Scientist: What surface does this minibinder cover on the Kielin/chordin-like protein from Apocrita? Here are the sequences.

Target: MALLSNSFVAVIYAIIYFNSFASAEECDKTKCPGPLAYYKALDCKPIYQQTGDCCAYKYDCDHLKNQKNDKCYVNGHEYNIGDKLKDEDANPCDIGCSCRVGHDGIATFNCAVVDCFHGPIKPGCYLKNSPLNCCPGEEVCRKSSTMIYKDGEYFQIDDNDKNCVCQPEYKGENIEPFCASPKRPYCDPQFRHAGDVKNNCVPVYYSTQSPQSSCSVFSRCQNKNDTIIKNKQPKENTGDNSNDLKCNFGNMTLDLGDSLNQATDYNSVCVKCICEIPPVLTCQRLPDEECDITKHPPFHSQF

Starting binder: NKQLKKLFRIMSDGVPEWLKSLSAEEYEEAKEELSEMIDEAYELYLDGEYDEMDEVVEEIIDYLYDNGRYYLAEELSELI

The two are predicted to dock like this:
Amino acid sequence: MALLSNSFVAVIYAIIYFNSFASAEECDKTKCPGPLAYYKALDCKPIYQQTGDCCAYKYDCDHLKNQKNDKCYVNGHEYNIGDKLKDEDANPCDIGCSCRVGHDGIATFNCAVVDCFHGPIKPGCYLKNSPLNCCPGEEVCRKSSTMIYKDGEYFQIDDNDKNCVCQPEYKGENIEPFCASPKRPYCDPQFRHAGDVKNNCVPVYYSTQSPQSSCSVFSRCQNKNDTIIKNKQPKENTGDNSNDLKCNFGNMTLDLGDSLNQATDYNSVCVKCICEIPPVLTCQRLPDEECDITKHPPFHSQF
Amino acid sequence: NKQLKKLFRIMSDGVPEWLKSLSAEEYEEAKEELSEMIDEAYELYLDGEYDEMDEVVEEIIDYLYDNGRYYLAEELSELI
């Protein structure tokens, strides 16, 4: 009777473990390439090469071409120069926002600077924060300092679409006043930087970010020293309309797989850009281990 | 060299985005003043004049404070 030898048990565990891996993953859209959060914030529509594909191979952003340079846009709402941001479109930190002519002649929102600052928190106390408020709340102290864990701390759910605050009254219900969804996308590039969108600037991410769910850190805009590095290897056939697979950067047009040079100003040092998922370049700031950001000449007058 | 890397990261990530939020007149003035200070700090770094570079970085910090950019100024202050 040798039905349960150590070797037989190990084979059973391997089969169970293998079956768990085989059934664990069908389609994970968070692993799709390209600046997906940027496209989502611009309300660009994904286009799939075949029905049932997990990942889009390009995006349709043509609605942006119909937007006027002398109007601001939030949530598809059109604002005139001089208009104040309506409450229905305002997040808690959107204070004193109005549609104004930007530095590049393109209308964009400009807001008052909000600078929230509090001194050190007394031991056993926490700030009564809220996702409905911009700045930290009042300091609240408990009678028992050993019972306060994570109180006052923010956390995010639903891929950063909901901002929540831990506090004693929170019982795990992800509703107001403990959690709130933004009234405008957190990462909306048209809100304060409409000129960057109009001028075909491109979002840049740190290598530690997911461009699928994170806000970009900054934009790279074209300057006179930017050049295209052509991809000399044949690209995989992506369908009947491969001539439509182009990325725009400033007034330049890149073919699928083409890249930009680096170190043309401070926000292109160690910045790798490639036309991967048209029409917006996929750009990443390389980590310090891969690229030394001090290895360039001074960029006098390059701002 | 760690100081210079942090300075350049802040100048690539924070200051250029702030400049884009200014009016056209304010943008040109700030761009000119900042570019001159950044070039001076970088040239001092290349010459090995690190104490003098830190003085120029303090001028940049003061400029950011004077323009209400307290968060950027505080990040840069951690280098000194």

Colleague: Binder helix 1 crosses the target's Y206, F218, Y266 and R285, reaching H193 and D196. Helix 2 lies along T294 to F303, and helix 4 touches D115. Residues numbered 100 or above are the target's; those up to 80 are the binder's. All structures and outcomes here are computed, with no affinity measurements behind them.

Scientist: The starting design is our baseline until something beats it. Does K5Y, S12H, K31S and I38D improve binding?

Colleague: No, predicted binding declines sharply, and no reliable pose emerges. K5 originally rests on I293, S12 hydrogen-bonds to R285, K31 holds F303, and I38 lies against Y266 and F303. A charge at that last, greasy spot may be costly, but the replacements are not separated.

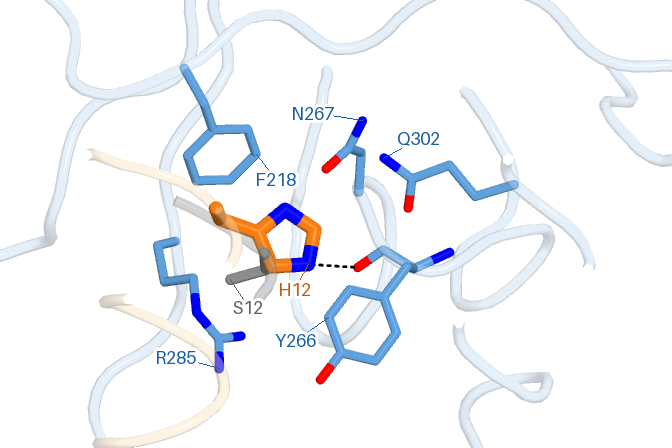
S12H near target Y266 and R285, with the old side chain gray, the new one orange and target residues blue. Each close-up shows one of several predicted models, with close polar atoms joined by dashes; a bond that most other predictions lack is treated as absent in the text.

Scientist: I claim K20N alone beats the baseline. Agree?

Colleague: Disagree; it is predicted to bind worse, with no dependable placement. Helix 1's K20 touches H103 and forms a salt bridge with D196. Neutral asparagine cannot keep that charge pairing, which this starting design may rely on.

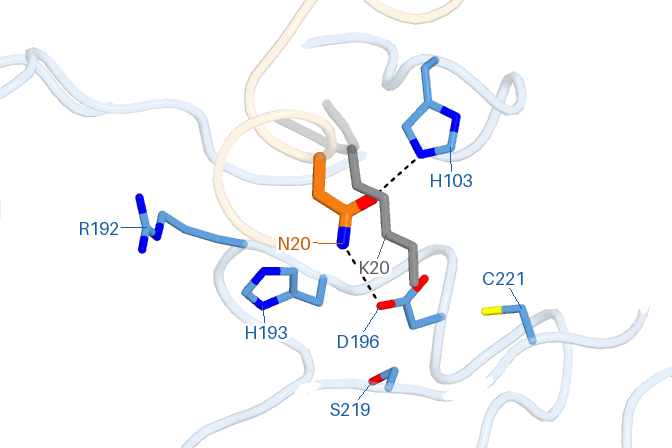
K20N near target H103, H193 and D196.

Scientist: With P16A, S23A, D54K and Y70F, is binding stronger or weaker?

Colleague: Stronger, in the prediction, so this becomes the baseline. Position 16 moves from F303 to F299, which S12 and V15 now also touch. In the loop, A23 rests on R100, where serine only grazed H103. F70 keeps the D115 contact, and position 54 has no steady partner. Alanine suits a helix better than proline and may help helix 1 settle onto F299, though all four share the credit.

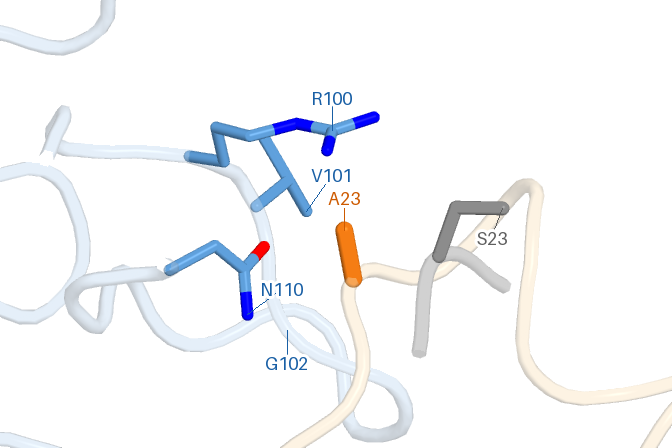
S23A beside target R100, V101 and G102.

Scientist: After K20Y, does the binder bind more or less avidly?

Colleague: Less avidly, the model suggests. K20 here hydrogen-bonds to the S219 backbone. Tyrosine instead lies against H193, V217 and F218, and the binder shifts, costing D13 its Y206 and F218 contacts and S12 its F299 contact. The ring seems to fit only at its neighbours' expense.

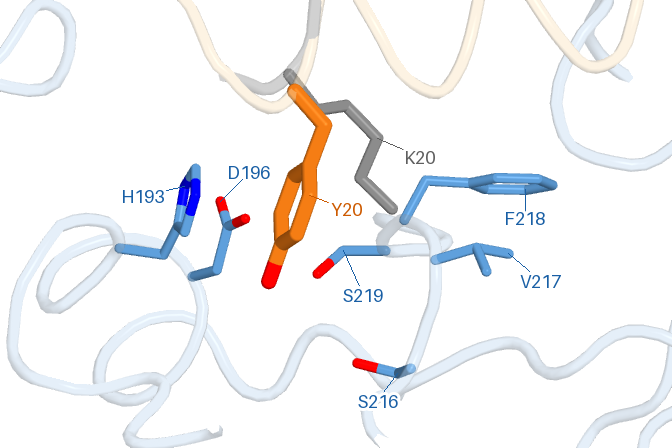
K20Y near target H193, V217 and F218, with the old binder laid onto the new pose.

Scientist: Does E17D improve on the baseline?

Colleague: Yes, predicted binding improves, and D17 is carried forward. This helix 1 residue keeps its hydrogen bonds to H193 and now rests on F218. Glutamate brings its charge close to the target's D196, so the shorter aspartate probably keeps the useful bonds with less repulsion.

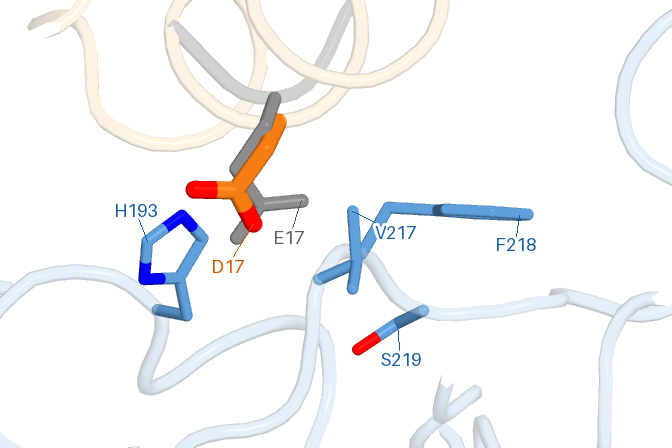
E17D beside target H193 and F218.

Scientist: Suppose I say Y42F makes a better binder.

Colleague: I disagree; it is predicted to be about equal, so the baseline stays. Helix 2's Y42 only brushes T294, whereas phenylalanine settles against T294 and H296. Elsewhere, K20 loses H103. The hydroxyl looks dispensable here.

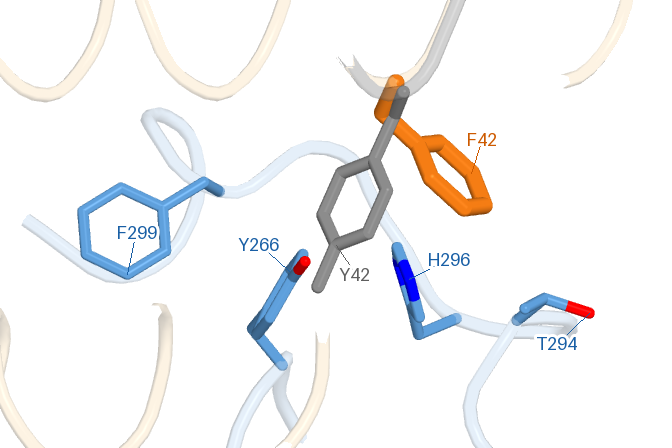
Y42F beside target T294 and H296.

Scientist: Pick the word for D17Y, E25K and E75D: stronger or weaker?

Colleague: Neither; the prediction is about level. Y17 keeps the backbone hydrogen bond to H193 and covers H193, V217 and F218, but loses the side-chain bond. K25 gives up glutamate's salt bridge with R100, and position 75 has no steady contact. Gains and losses may cancel, and the baseline stands.

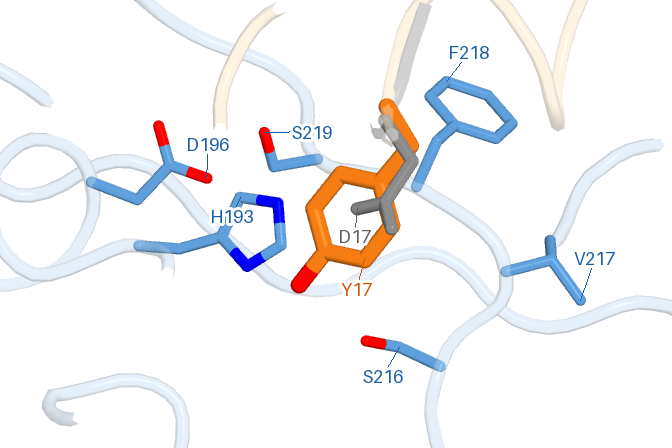
D17Y near target H193, V217 and F218.

Scientist: Does a variant with D17E, A23S, R69L and F70Y bind more or less avidly?

Colleague: Much less avidly, by prediction. Three of these restore starting residues. E17 again approaches the like-charged D196, S23 only skims R100, and Y70 keeps D115 but loses V114. Position 69 has no steady partner either way. The binder shifts, and S12 leaves F299. Renewed repulsion could contribute, but is not isolated.

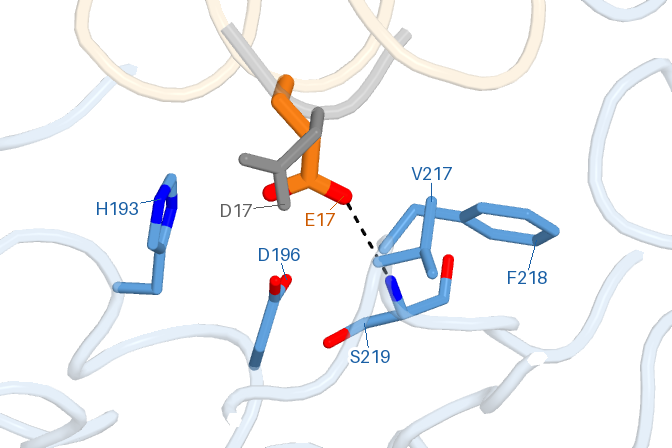
D17E near target H193, D196 and F218.

Scientist: Does K20N improve binding on the present baseline?

Colleague: No, predicted binding is on a par, so it is not adopted. Asparagine exchanges lysine's D196 salt bridge and S219 backbone bond for hydrogen bonds to H103 and D196. The same replacement hurts the starting design, so the intervening changes apparently make lysine less necessary.

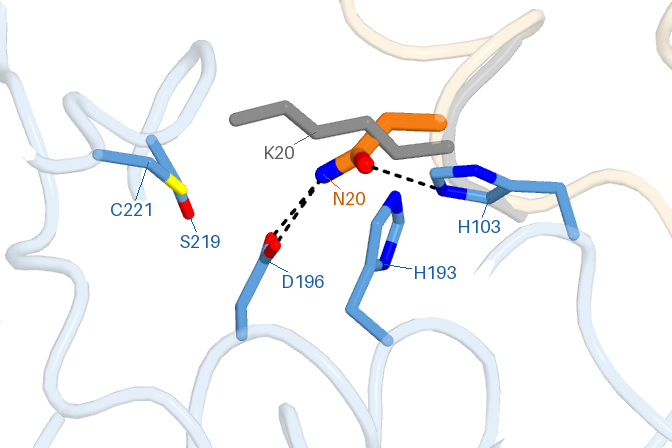
K20N among target H103, D196 and S219.

Scientist: My claim is that K20N, K31A and Y42F together beat the baseline.

Colleague: Agreed, they are predicted to bind better and form the new baseline. N20 bonds to H103 and D196, and F42 rests on T294 and H296. On helix 2, A31 largely gives up lysine's contact with F303, which S35 now touches, while Y45 gains T294. K20N and Y42F are each neutral alone, so either K31A or the combination may be responsible.

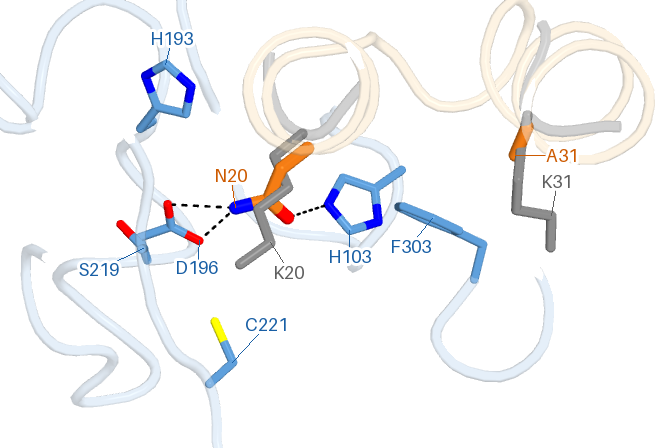
K20N and K31A with target H103, D196 and F303.

Scientist: Stronger or weaker with L19I, N20S, E25Q and D39I?

Colleague: Far weaker in the model, and the binder sits differently. Position 19 moves from F303 to V217, 20 from H103 and D196 to Q209, and 25 from R100 to Y154. Helix 2's D39 hydrogen-bonds to H300 and the backbone of F299 and H300; isoleucine's side chain cannot, and ends up on F218. Losing that polar anchor is one plausible cause.

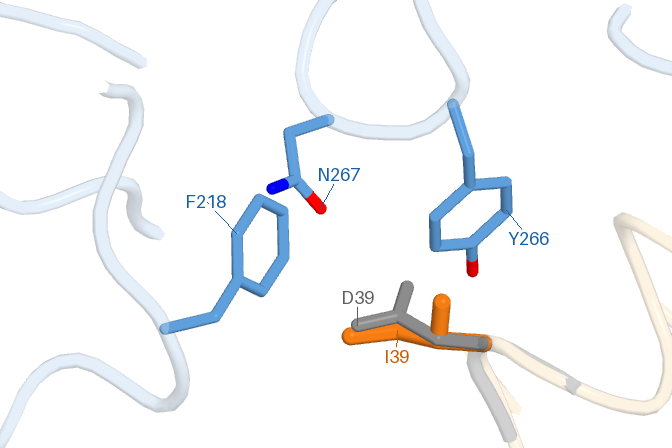
D39I near target F218, Y266 and N267, with the old binder laid onto the new pose.

Scientist: What about L19M, Y27I, A31P and F70L: more avid or less?

Colleague: Much less, the prediction says, with no trustworthy pose. In the baseline, L19 touches F303, Y27 lies against H103 and F303, and F70 covers V114 and D115. Two aromatic rings go, and proline may disrupt helix 2, so no single replacement takes the blame.

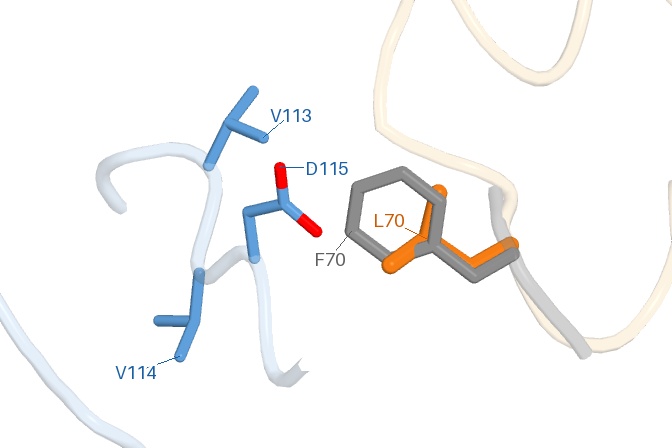
F70L near target V113, V114 and D115, with the variant laid onto the earlier design's pose.

Scientist: Is binding improved by S35D?

Colleague: No, it is predicted to fall steeply. Helix 2's small S35 nestles among F299, H300 and F303. Aspartate loses F299, and D39, one turn along, stops resting on P298 and F299. A charge is probably hard to bury among these rings, especially beside another acid.

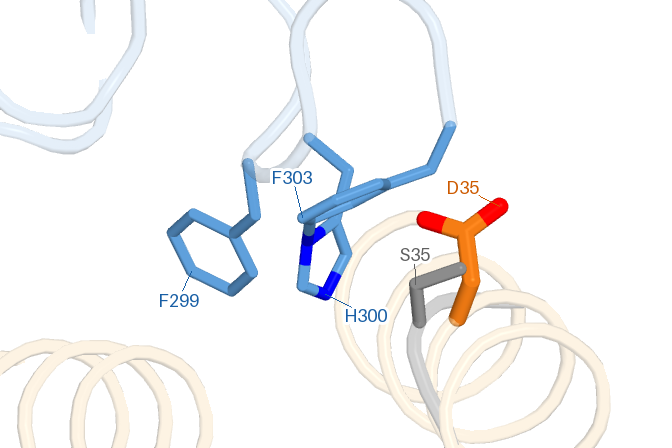
S35D among target F299, H300 and F303.

Scientist: R9L, S12P and E36L make a better binder. Agree or disagree?

Colleague: Disagree; they come out about equal in the prediction and are not kept. L9 trades arginine's D288 salt bridge and Y206 hydrogen bond for contact with R285 and I293. P12 stays on Y266 and F299 and adds a backbone bond to N267. L36 rests on H300, which glutamate only brushes. The new packing may offset the lost polar bonds.

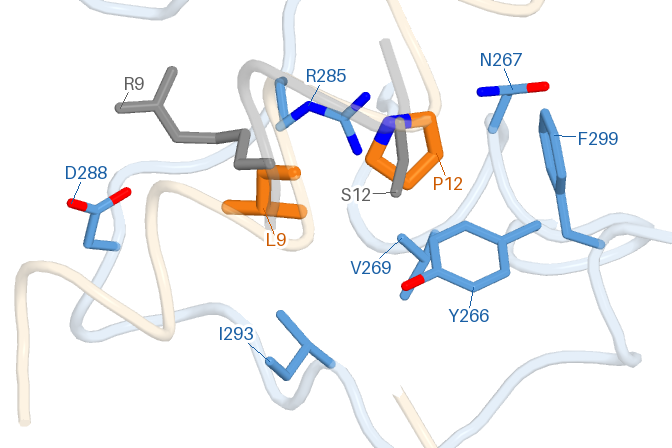
R9L and S12P near target Y266, R285, D288 and I293.

Scientist: Is L19M by itself stronger or weaker?

Colleague: Stronger, as computed, and it joins the baseline. Both side chains reach from helix 1 to F303. E36 gains H300, while N20 loses a bond to H103 and A23 loses R100. Flexible methionine may fit the ring better, but the contacts do not explain the gain.

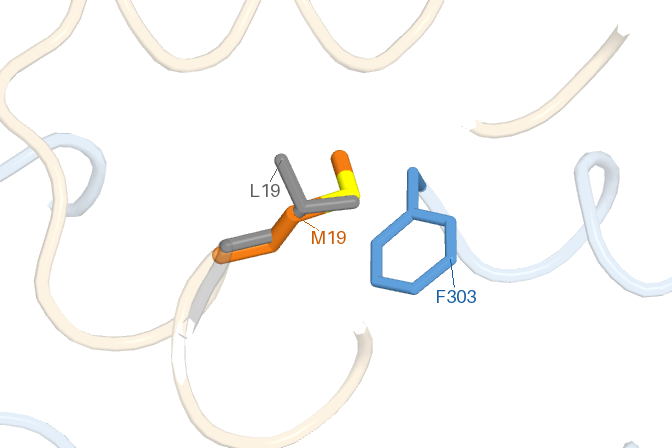
L19M beside target F303.

Scientist: After K5E, F8Y, M19F and F42I, is binding more or less avid?

Colleague: It is predicted to be far less avid, and the pose becomes uncertain. K5 pairs with D292, which glutamate would repel. F8 only grazes Y266, M19 touches F303, and F42 covers T294 and H296. Charge reversal and altered packing could both matter.

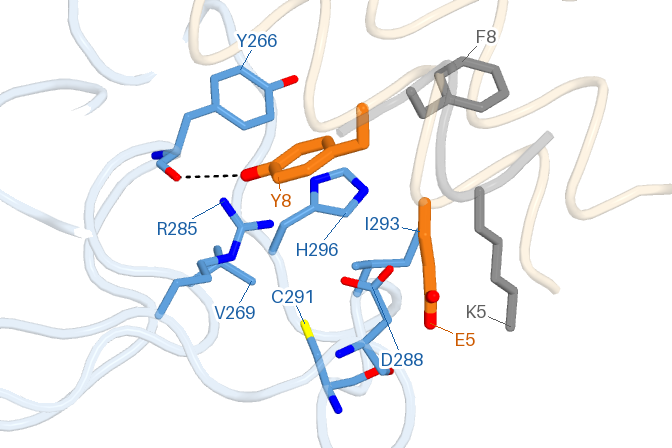
F8Y and K5E near target Y266, D288 and I293.

Scientist: Which design is best overall?

Colleague: The one carrying P16A, E17D, L19M, K20N, S23A, K31A, Y42F, D54K and Y70F. It is predicted to bind far better than the start, with a confidently modelled interface.

Final binder: NKQLKKLFRIMSDGVADWMNSLAAEEYEEAAEELSEMIDEAFELYLDGEYDEMKEVVEEIIDYLYDNGRFYLAEELSELI

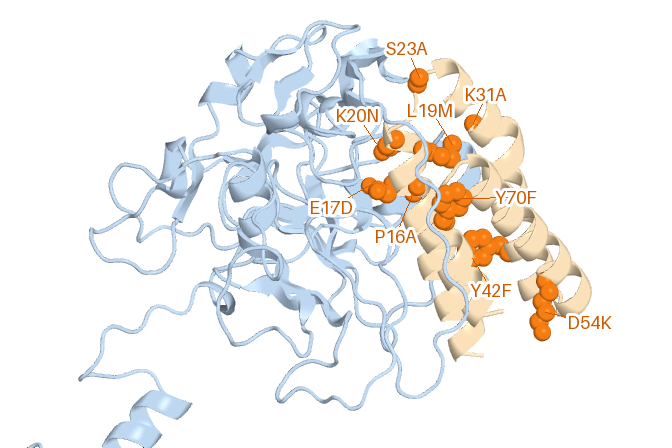
The final complex, with the target pale blue, the binder pale orange and side chains that differ from the start as orange spheres.

Scientist: So what does this target want?

Colleague: The predictions favor small, uncharged residues against F299, as with binder S12, A16 and S35, and methionine at 19 against F303. Aspartate at 17 bonds to H193, with lysine or, in the later designs, asparagine at 20 facing D196. The best design also keeps D13 against R285 and D39 against H300, basic residues at 5 and 9 facing D292 and D288, and aromatic rings at 27, 42 and 70, though these are less directly tested.

Single replacements argue against aspartate at 35, tyrosine at 20 and the longer glutamate at 17. An acid at 5 or 38, proline at 31 and isoleucine at 39 are suspect too, but appear only alongside other changes.